The target was a bacterial macro domain-containing protein with this sequence: MSLNFNINSIPAKLLKDDLSAMEVEAFVFYARKDLVLGAGYGTAISTRGGPTIKAELDKIGGAKTSDAVLTKAGELKAKHIIHAIGPEFQEPDLKNKLLNTIENTLKCADENGIKQIAFPLMGTGFYGIPLDVCSSIMIESFTKYLTNSTGIQEIIICANDNREYNAFSNILENKG

The starting design was a 69-residue minibinder: MVKFTEKIREKFKEILYELFGKSPKLKKQFDENIKDRIDEDDESFLYDFAENAYFYFGDERLKEFIFDQ

The site on the target consisted mostly of loops. Target F89 and F126 offered aromatic surfaces, with Q90 and the backbone of G128 available for hydrogen bonds. Another part of the site comprised target R32 and the stretch G38, A39, G40 and Y41, where small residues left the backbone accessible. Target D161, R163 and E164 formed a charged patch.

In the starting binder, F20 on helix 1, L26 and Q29 on helix 2, and F49, N52, A53 and Y56 on helix 3 gathered around target F89 and F126. Helix 3 also ran along the target's G38 to Y41 stretch, while binder R37 and E40 formed salt bridges with the charged patch.

All structures and binding effects described here were computed, not measured. Each trial was made on, and compared with, the best design so far, called the baseline.

Trial 1 introduced E51->P and F55->W in binder helix 3, and the prediction placed the pair below the baseline. Binder E51 had rested against target G38 and A39 and hydrogen-bonded to the A39 backbone, while binder F55 had lain against target R32. The variant could not be positioned reliably, so its contacts were unknown. Proline cannot make that hydrogen bond and tends to disrupt helices, though the bulkier tryptophan may also have contributed.

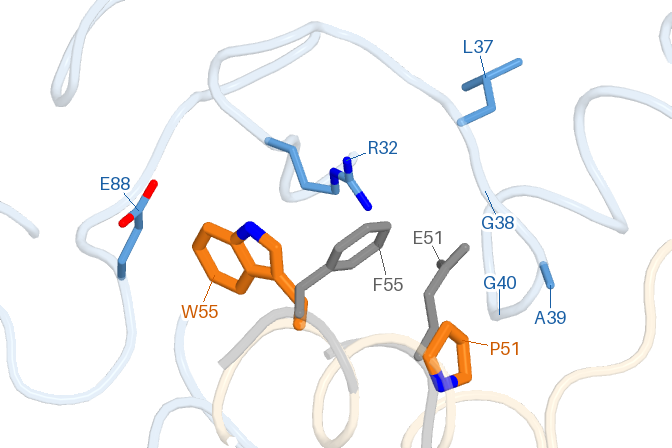
Binder E51->P and F55->W overlaid on the baseline pose near target R32, G38 and A39, with old side chains gray, new ones orange and target residues blue. Only one of the repeated predictions is pictured each time, with dashes for its possible hydrogen bonds; only those that persist from model to model count as bonds in the text.

Trial 2 combined S44->D and F55->L, at opposite ends of helix 3, and this sequence was predicted to bind more loosely. Binder S44 had touched target Y41, and binder F55 had covered target R32. No dependable model of the new complex emerged, so the cost could not be assigned to either the added charge or the lost ring.

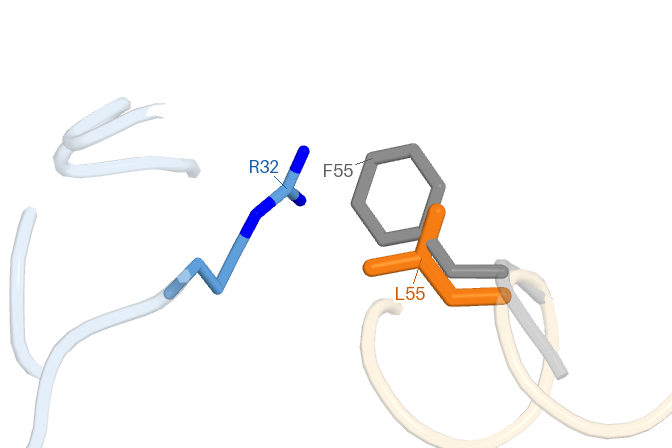
Binder F55->L overlaid on the baseline pose beside target R32.

Trial 3 checked A53->K and Y56->E, both in helix 3, and in silico they looked like a downgrade. Binder A53 had sat against target F126, and binder Y56 against target F89, Q90 and F126. The new arrangement was uncertain, but replacing a methyl group and an aromatic ring with charged side chains probably suited this greasy patch poorly, because burying a charge means stripping away its water.

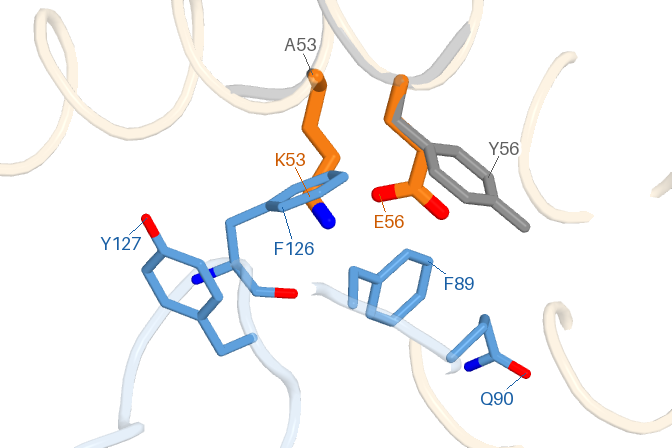
Binder A53->K and Y56->E overlaid on the baseline pose near target F89, Q90 and F126.

In trial 4, Q29->H in helix 2 and F55->L in helix 3 left the binder's predicted hold about as it was, and neither was kept. Binder H29 still met target F89 and reached G128, but lacked the glutamine's hydrogen bond to target Q90. Binder L55 only grazed target R32. Elsewhere, binder D42 gained a hydrogen bond to target N160, while binder K25 and N33 lost theirs to target Q90 and G128, and binder D48 came away from target G40. The contacts did not explain why these losses cost so little.

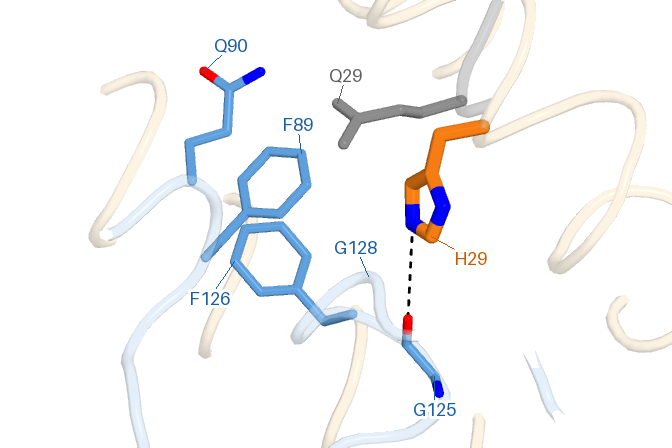
Binder Q29->H beside target F89, Q90 and G128.

Trial 5 made L26->Y in helix 2 and D42->L in the following loop, which the calculation ranked below the baseline. Binder L26 had nestled against target F89 and Q90, whereas binder D42 had hardly reached target N160. The variant had no trustworthy placement. Tyrosine may have been too large for its space, or leucine may have been ill-suited to a polar loop position.

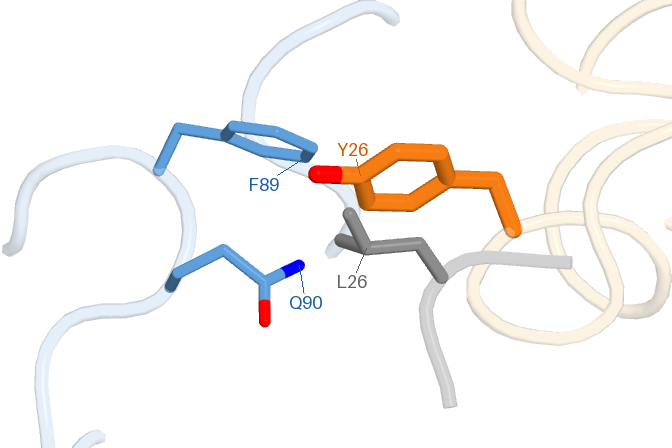
Binder L26->Y beside target F89 and Q90.

The sequence in trial 6, containing Y47->E and D48->E in helix 3, was predicted to bind more tightly. Binder Y47 had only brushed target G40, and E47 likewise made light contact with target A39 and G40. Binder E48 stayed against target Y41 but gave up G40, which binder S44 now met. Binder E51 also gained a salt bridge to target R32. Glutamate favors helices more than aspartate does, so the pair may have helped helix 3 settle along the site, although their effects could not be separated. Both substitutions entered the baseline.

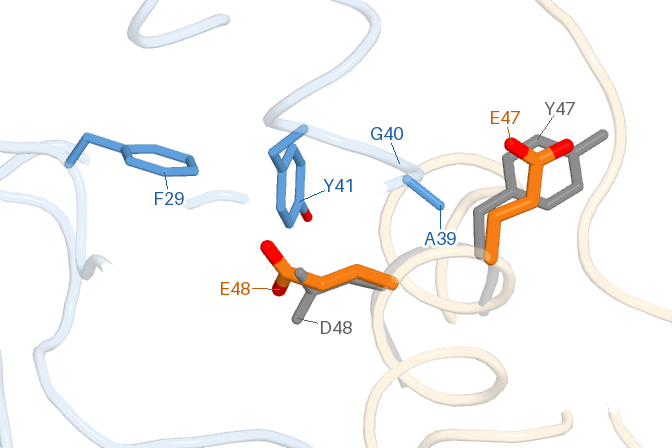
Binder Y47->E and D48->E near target A39, G40 and Y41.

Trial 7 tested F20->I in helix 1 with E48->V in helix 3, and computationally this was a large downgrade. Binder F20 had spanned target F89 and F126, and binder E48 had leaned on target Y41. No reliable pose was found. Both replacements branch close to the backbone and have less reach, which could have weakened packing at both parts of the site.

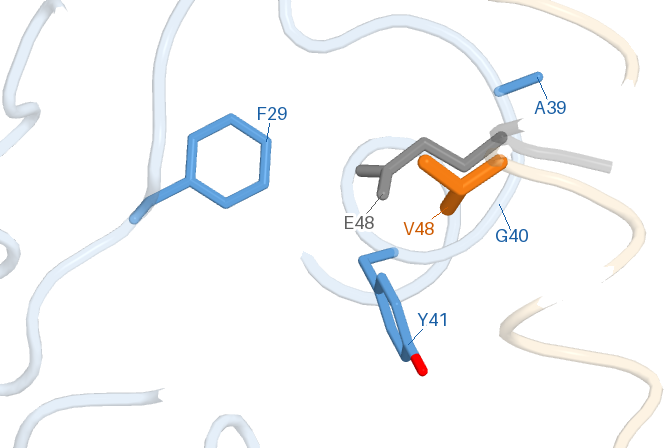
Binder E48->V overlaid on the baseline pose near target F29, G40 and Y41.

In trial 8, S44->D and E48->L, one turn apart on helix 3, left the modelled hold much looser. Binder S44 had contacted target G40 and Y41, with binder E48 also on Y41, and the new contacts could not be established. Leucine can pack against a tyrosine ring, so one possibility was that the polar end of E48 mattered as well as its length.

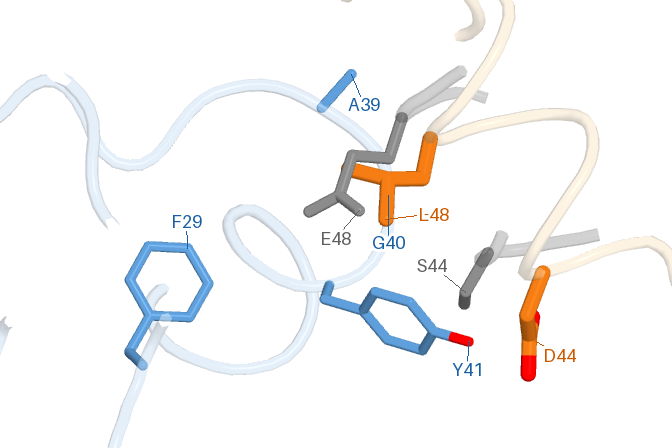
Binder S44->D and E48->L overlaid on the baseline pose near target G40 and Y41.

Trial 9 paired E48->M with N52->Y in helix 3, and the prediction put them far below the baseline. Binder E48 had lain against target Y41 and binder N52 against target F126, but the variant found no convincing position. Methionine preserved length while removing charge, and tyrosine may have crowded target F126, which several binder residues already surrounded.

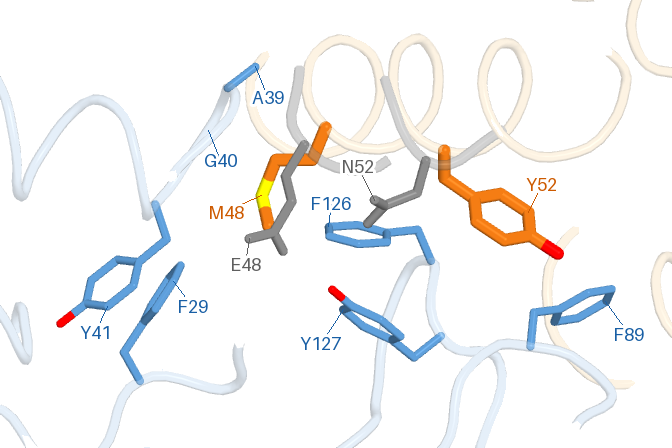
Binder E48->M and N52->Y near target Y41, F126 and Y127.

Trial 10 carried F20->L in helix 1 and K25->M in helix 2, and the sequence was expected to bind far more loosely. It removed the binder ring that touched target F89 and F126, along with the amine that hydrogen-bonded to target Q90. Its geometry remained unresolved. Together with trial 7, this hinted that binder position 20 needed an aromatic ring, though neither trial changed it alone.

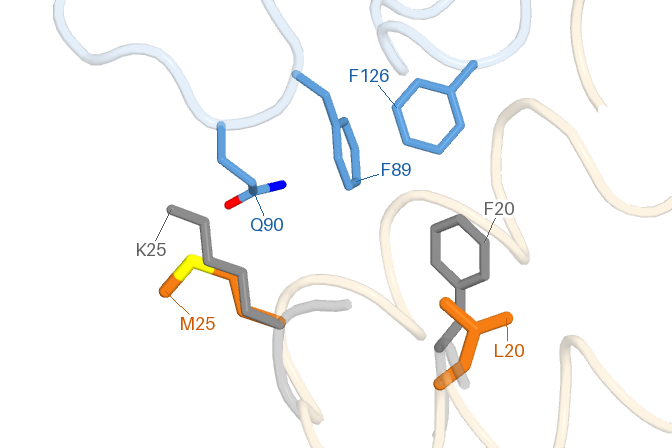
Binder F20->L and K25->M overlaid on the baseline pose near target F89, Q90 and F126.

Trial 11 examined N33->D in helix 2 and S44->T in helix 3, which in silico looked like a severe downgrade. Binder N33 had touched target P130 and hydrogen-bonded to the G128 backbone, while binder S44 had fitted against target G40 and Y41. There was no credible new pose to inspect. Aspartate resembles asparagine in shape but adds a charge and lacks its hydrogen-bond donor, and threonine adds a branch. Either difference could have mattered.

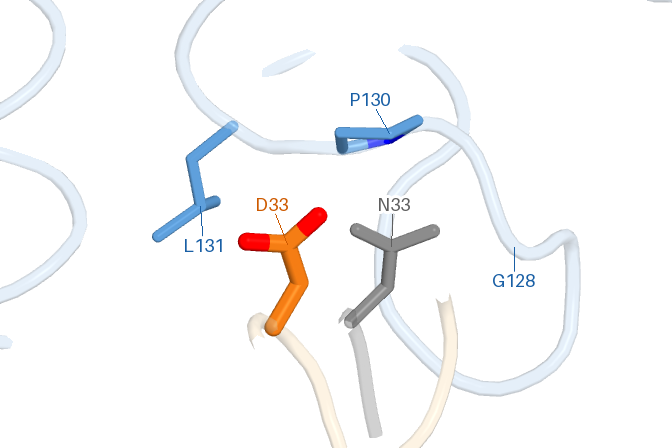
Binder N33->D beside target G128, P130 and L131.

In trial 12, L26->N in helix 2 and S44->D in helix 3 made the predicted hold much tighter. Binder N26 kept the leucine's contact with target F89 and added a hydrogen bond to target Q90. Binder D44 sat against target G40 and Y41, as serine had. Around target Q90, binder K25 gained packing, Q29 lost its hydrogen bond and Y56 lost contact. Both substitutions were carried forward.

The new amide hydrogen bond was a plausible source of the gain, but it was not tested alone. S44->D had also appeared in the lower-ranked variants of trials 2 and 8, which showed why a substitution should not be dismissed on the result of a pair.

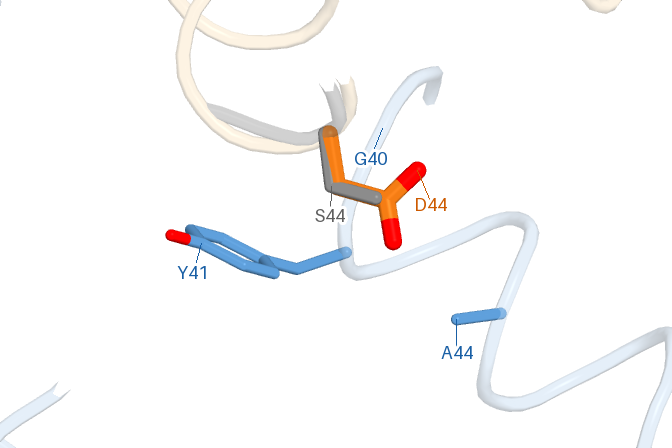
Binder S44->D beside target G40, Y41 and A44.

Trial 13 introduced F49->M and Y56->L in helix 3, and the calculation placed them far below the new baseline. Binder M49 still met target G125 and F126, and binder L56 still met target F89 and F126, but binder A53 lost touch with F126. Binder Q29, R37 and D42 gained hydrogen bonds to target Q90, T124 and N160, respectively, without rescuing the design. The likely lesson was that aliphatic side chains could reach the same partners without reproducing the fit of aromatic rings.

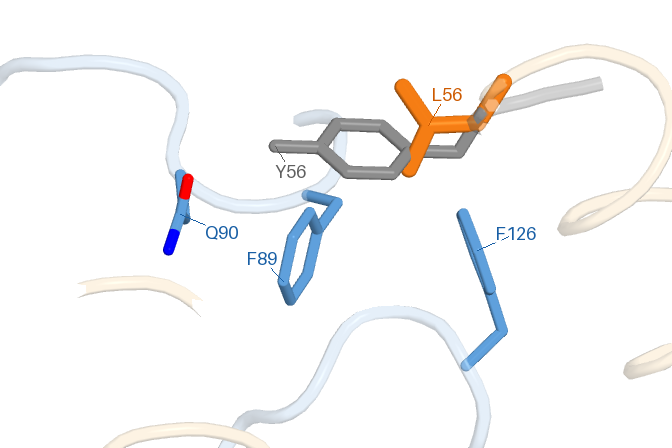
Binder Y56->L beside target F89, Q90 and F126.

The sequence in trial 14, with D44->T and N52->Y in helix 3, was computed to bind far more loosely. Binder D44 had rested on target G40 and Y41, and binder N52 on target F126. Their replacements could not be placed with confidence. Each had now fared badly with two different partners, suggesting, without proving, that branching at 44 and bulk at 52 were unwelcome.

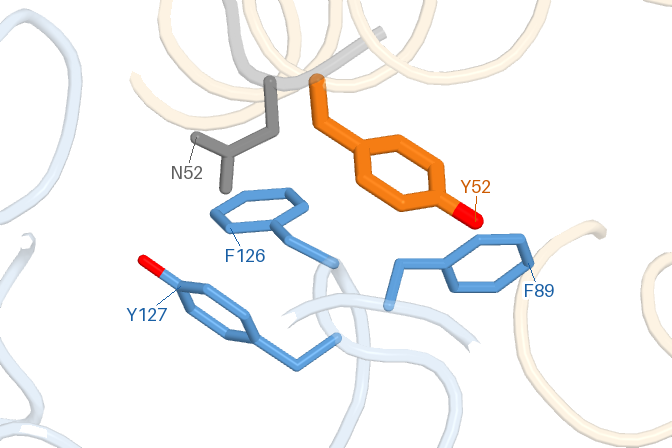
Binder N52->Y beside target F89, F126 and Y127.

Trial 15 checked E48->K and F55->R in helix 3, and the modelling indicated a major downgrade. Binder E48 had contacted target Y41, and binder F55 target R32. The variant's pose was uncertain, but an arginine facing target R32 would be expected to repel it, and lysine reversed the charge at a position where glutamate had been part of an earlier gain.

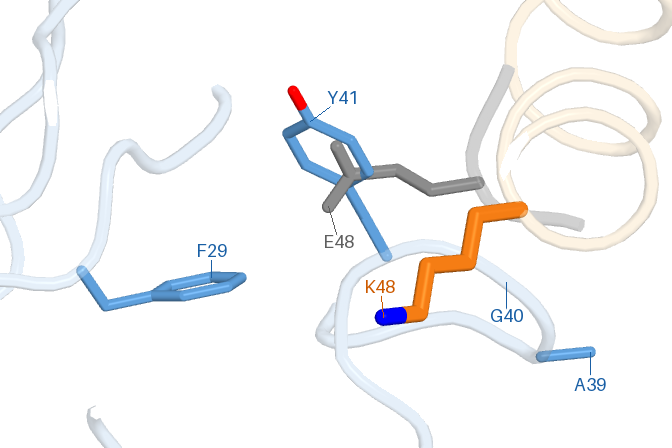
Binder E48->K near target F29, G40 and Y41.

In trial 16, D42->N in the loop before helix 3 and F55->L within that helix left the predicted hold tighter, and both were kept. Binder N42 retained the hydrogen bond that D42 by then made to target Y41, but no longer packed against it, and binder L55 only skimmed target R32. The added contacts lay elsewhere: binder Q29 hydrogen-bonded to target Q90 and touched G128, and binder R37 met target R163. Meanwhile, binder N33 and I34 lost their hydrogen bond and packing, respectively, with target G128. The local contacts did not explain the improvement, which may have reflected a small shift of the whole binder.

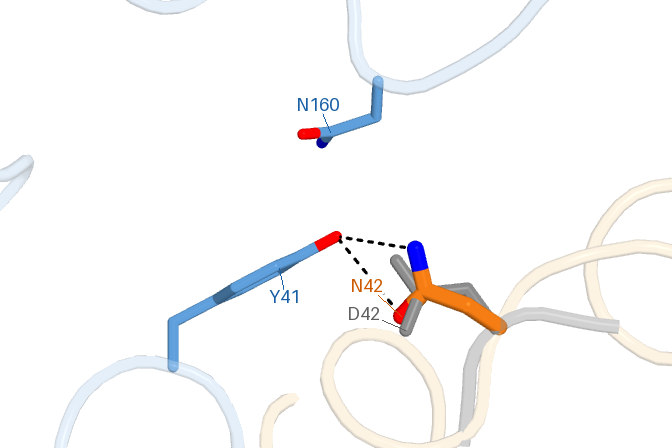
Binder D42->N beside target Y41 and N160.

The design from trial 16 was the best overall and was predicted to bind far better than the start. It carried L26->N, D42->N, S44->D, Y47->E, D48->E and F55->L, and its interface was modelled with confidence.

Its sequence was: MVKFTEKIREKFKEILYELFGKSPKNKKQFDENIKDRIDEDNEDFLEEFAENAYLYFGDERLKEFIFDQ

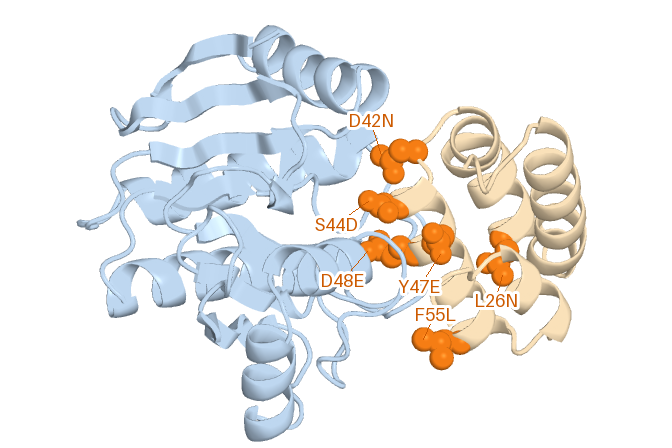
The final complex, with the target pale blue, the binder pale orange and the side chains that differ from the start shown as orange spheres.

Taken together, the predictions favored a binder that enclosed target F89 and F126 with aromatic side chains, supplied by F20, F49, Y56 and F57, with compact N52 and A53 between them. At the rim they favored hydrogen-bonding residues, with binder K25, N26 and Q29 around target Q90, and a neutral N33 beside target P130. Along target G38 to Y41, they favored an acidic binder face of D44, E47, E48 and E51, the last also pairing with target R32, while binder N42 and F45 engaged target Y41. Binder R37 paired with target E164, and binder E40 and D41 with target R163, though these positions were never varied. Binder position 55 did not need its ring.

Because all substitutions came in pairs, the warnings about single positions remained inferences. The predictions argued against giving up the binder's rings at 20, 49 and 56, placing charges at 33, 53 or 56, and adding bulky tyrosines at 26 or 52. They also disfavored variants with threonine at 44, a hydrophobic or positive residue at 48, proline at 51, or arginine at 55 facing target R32.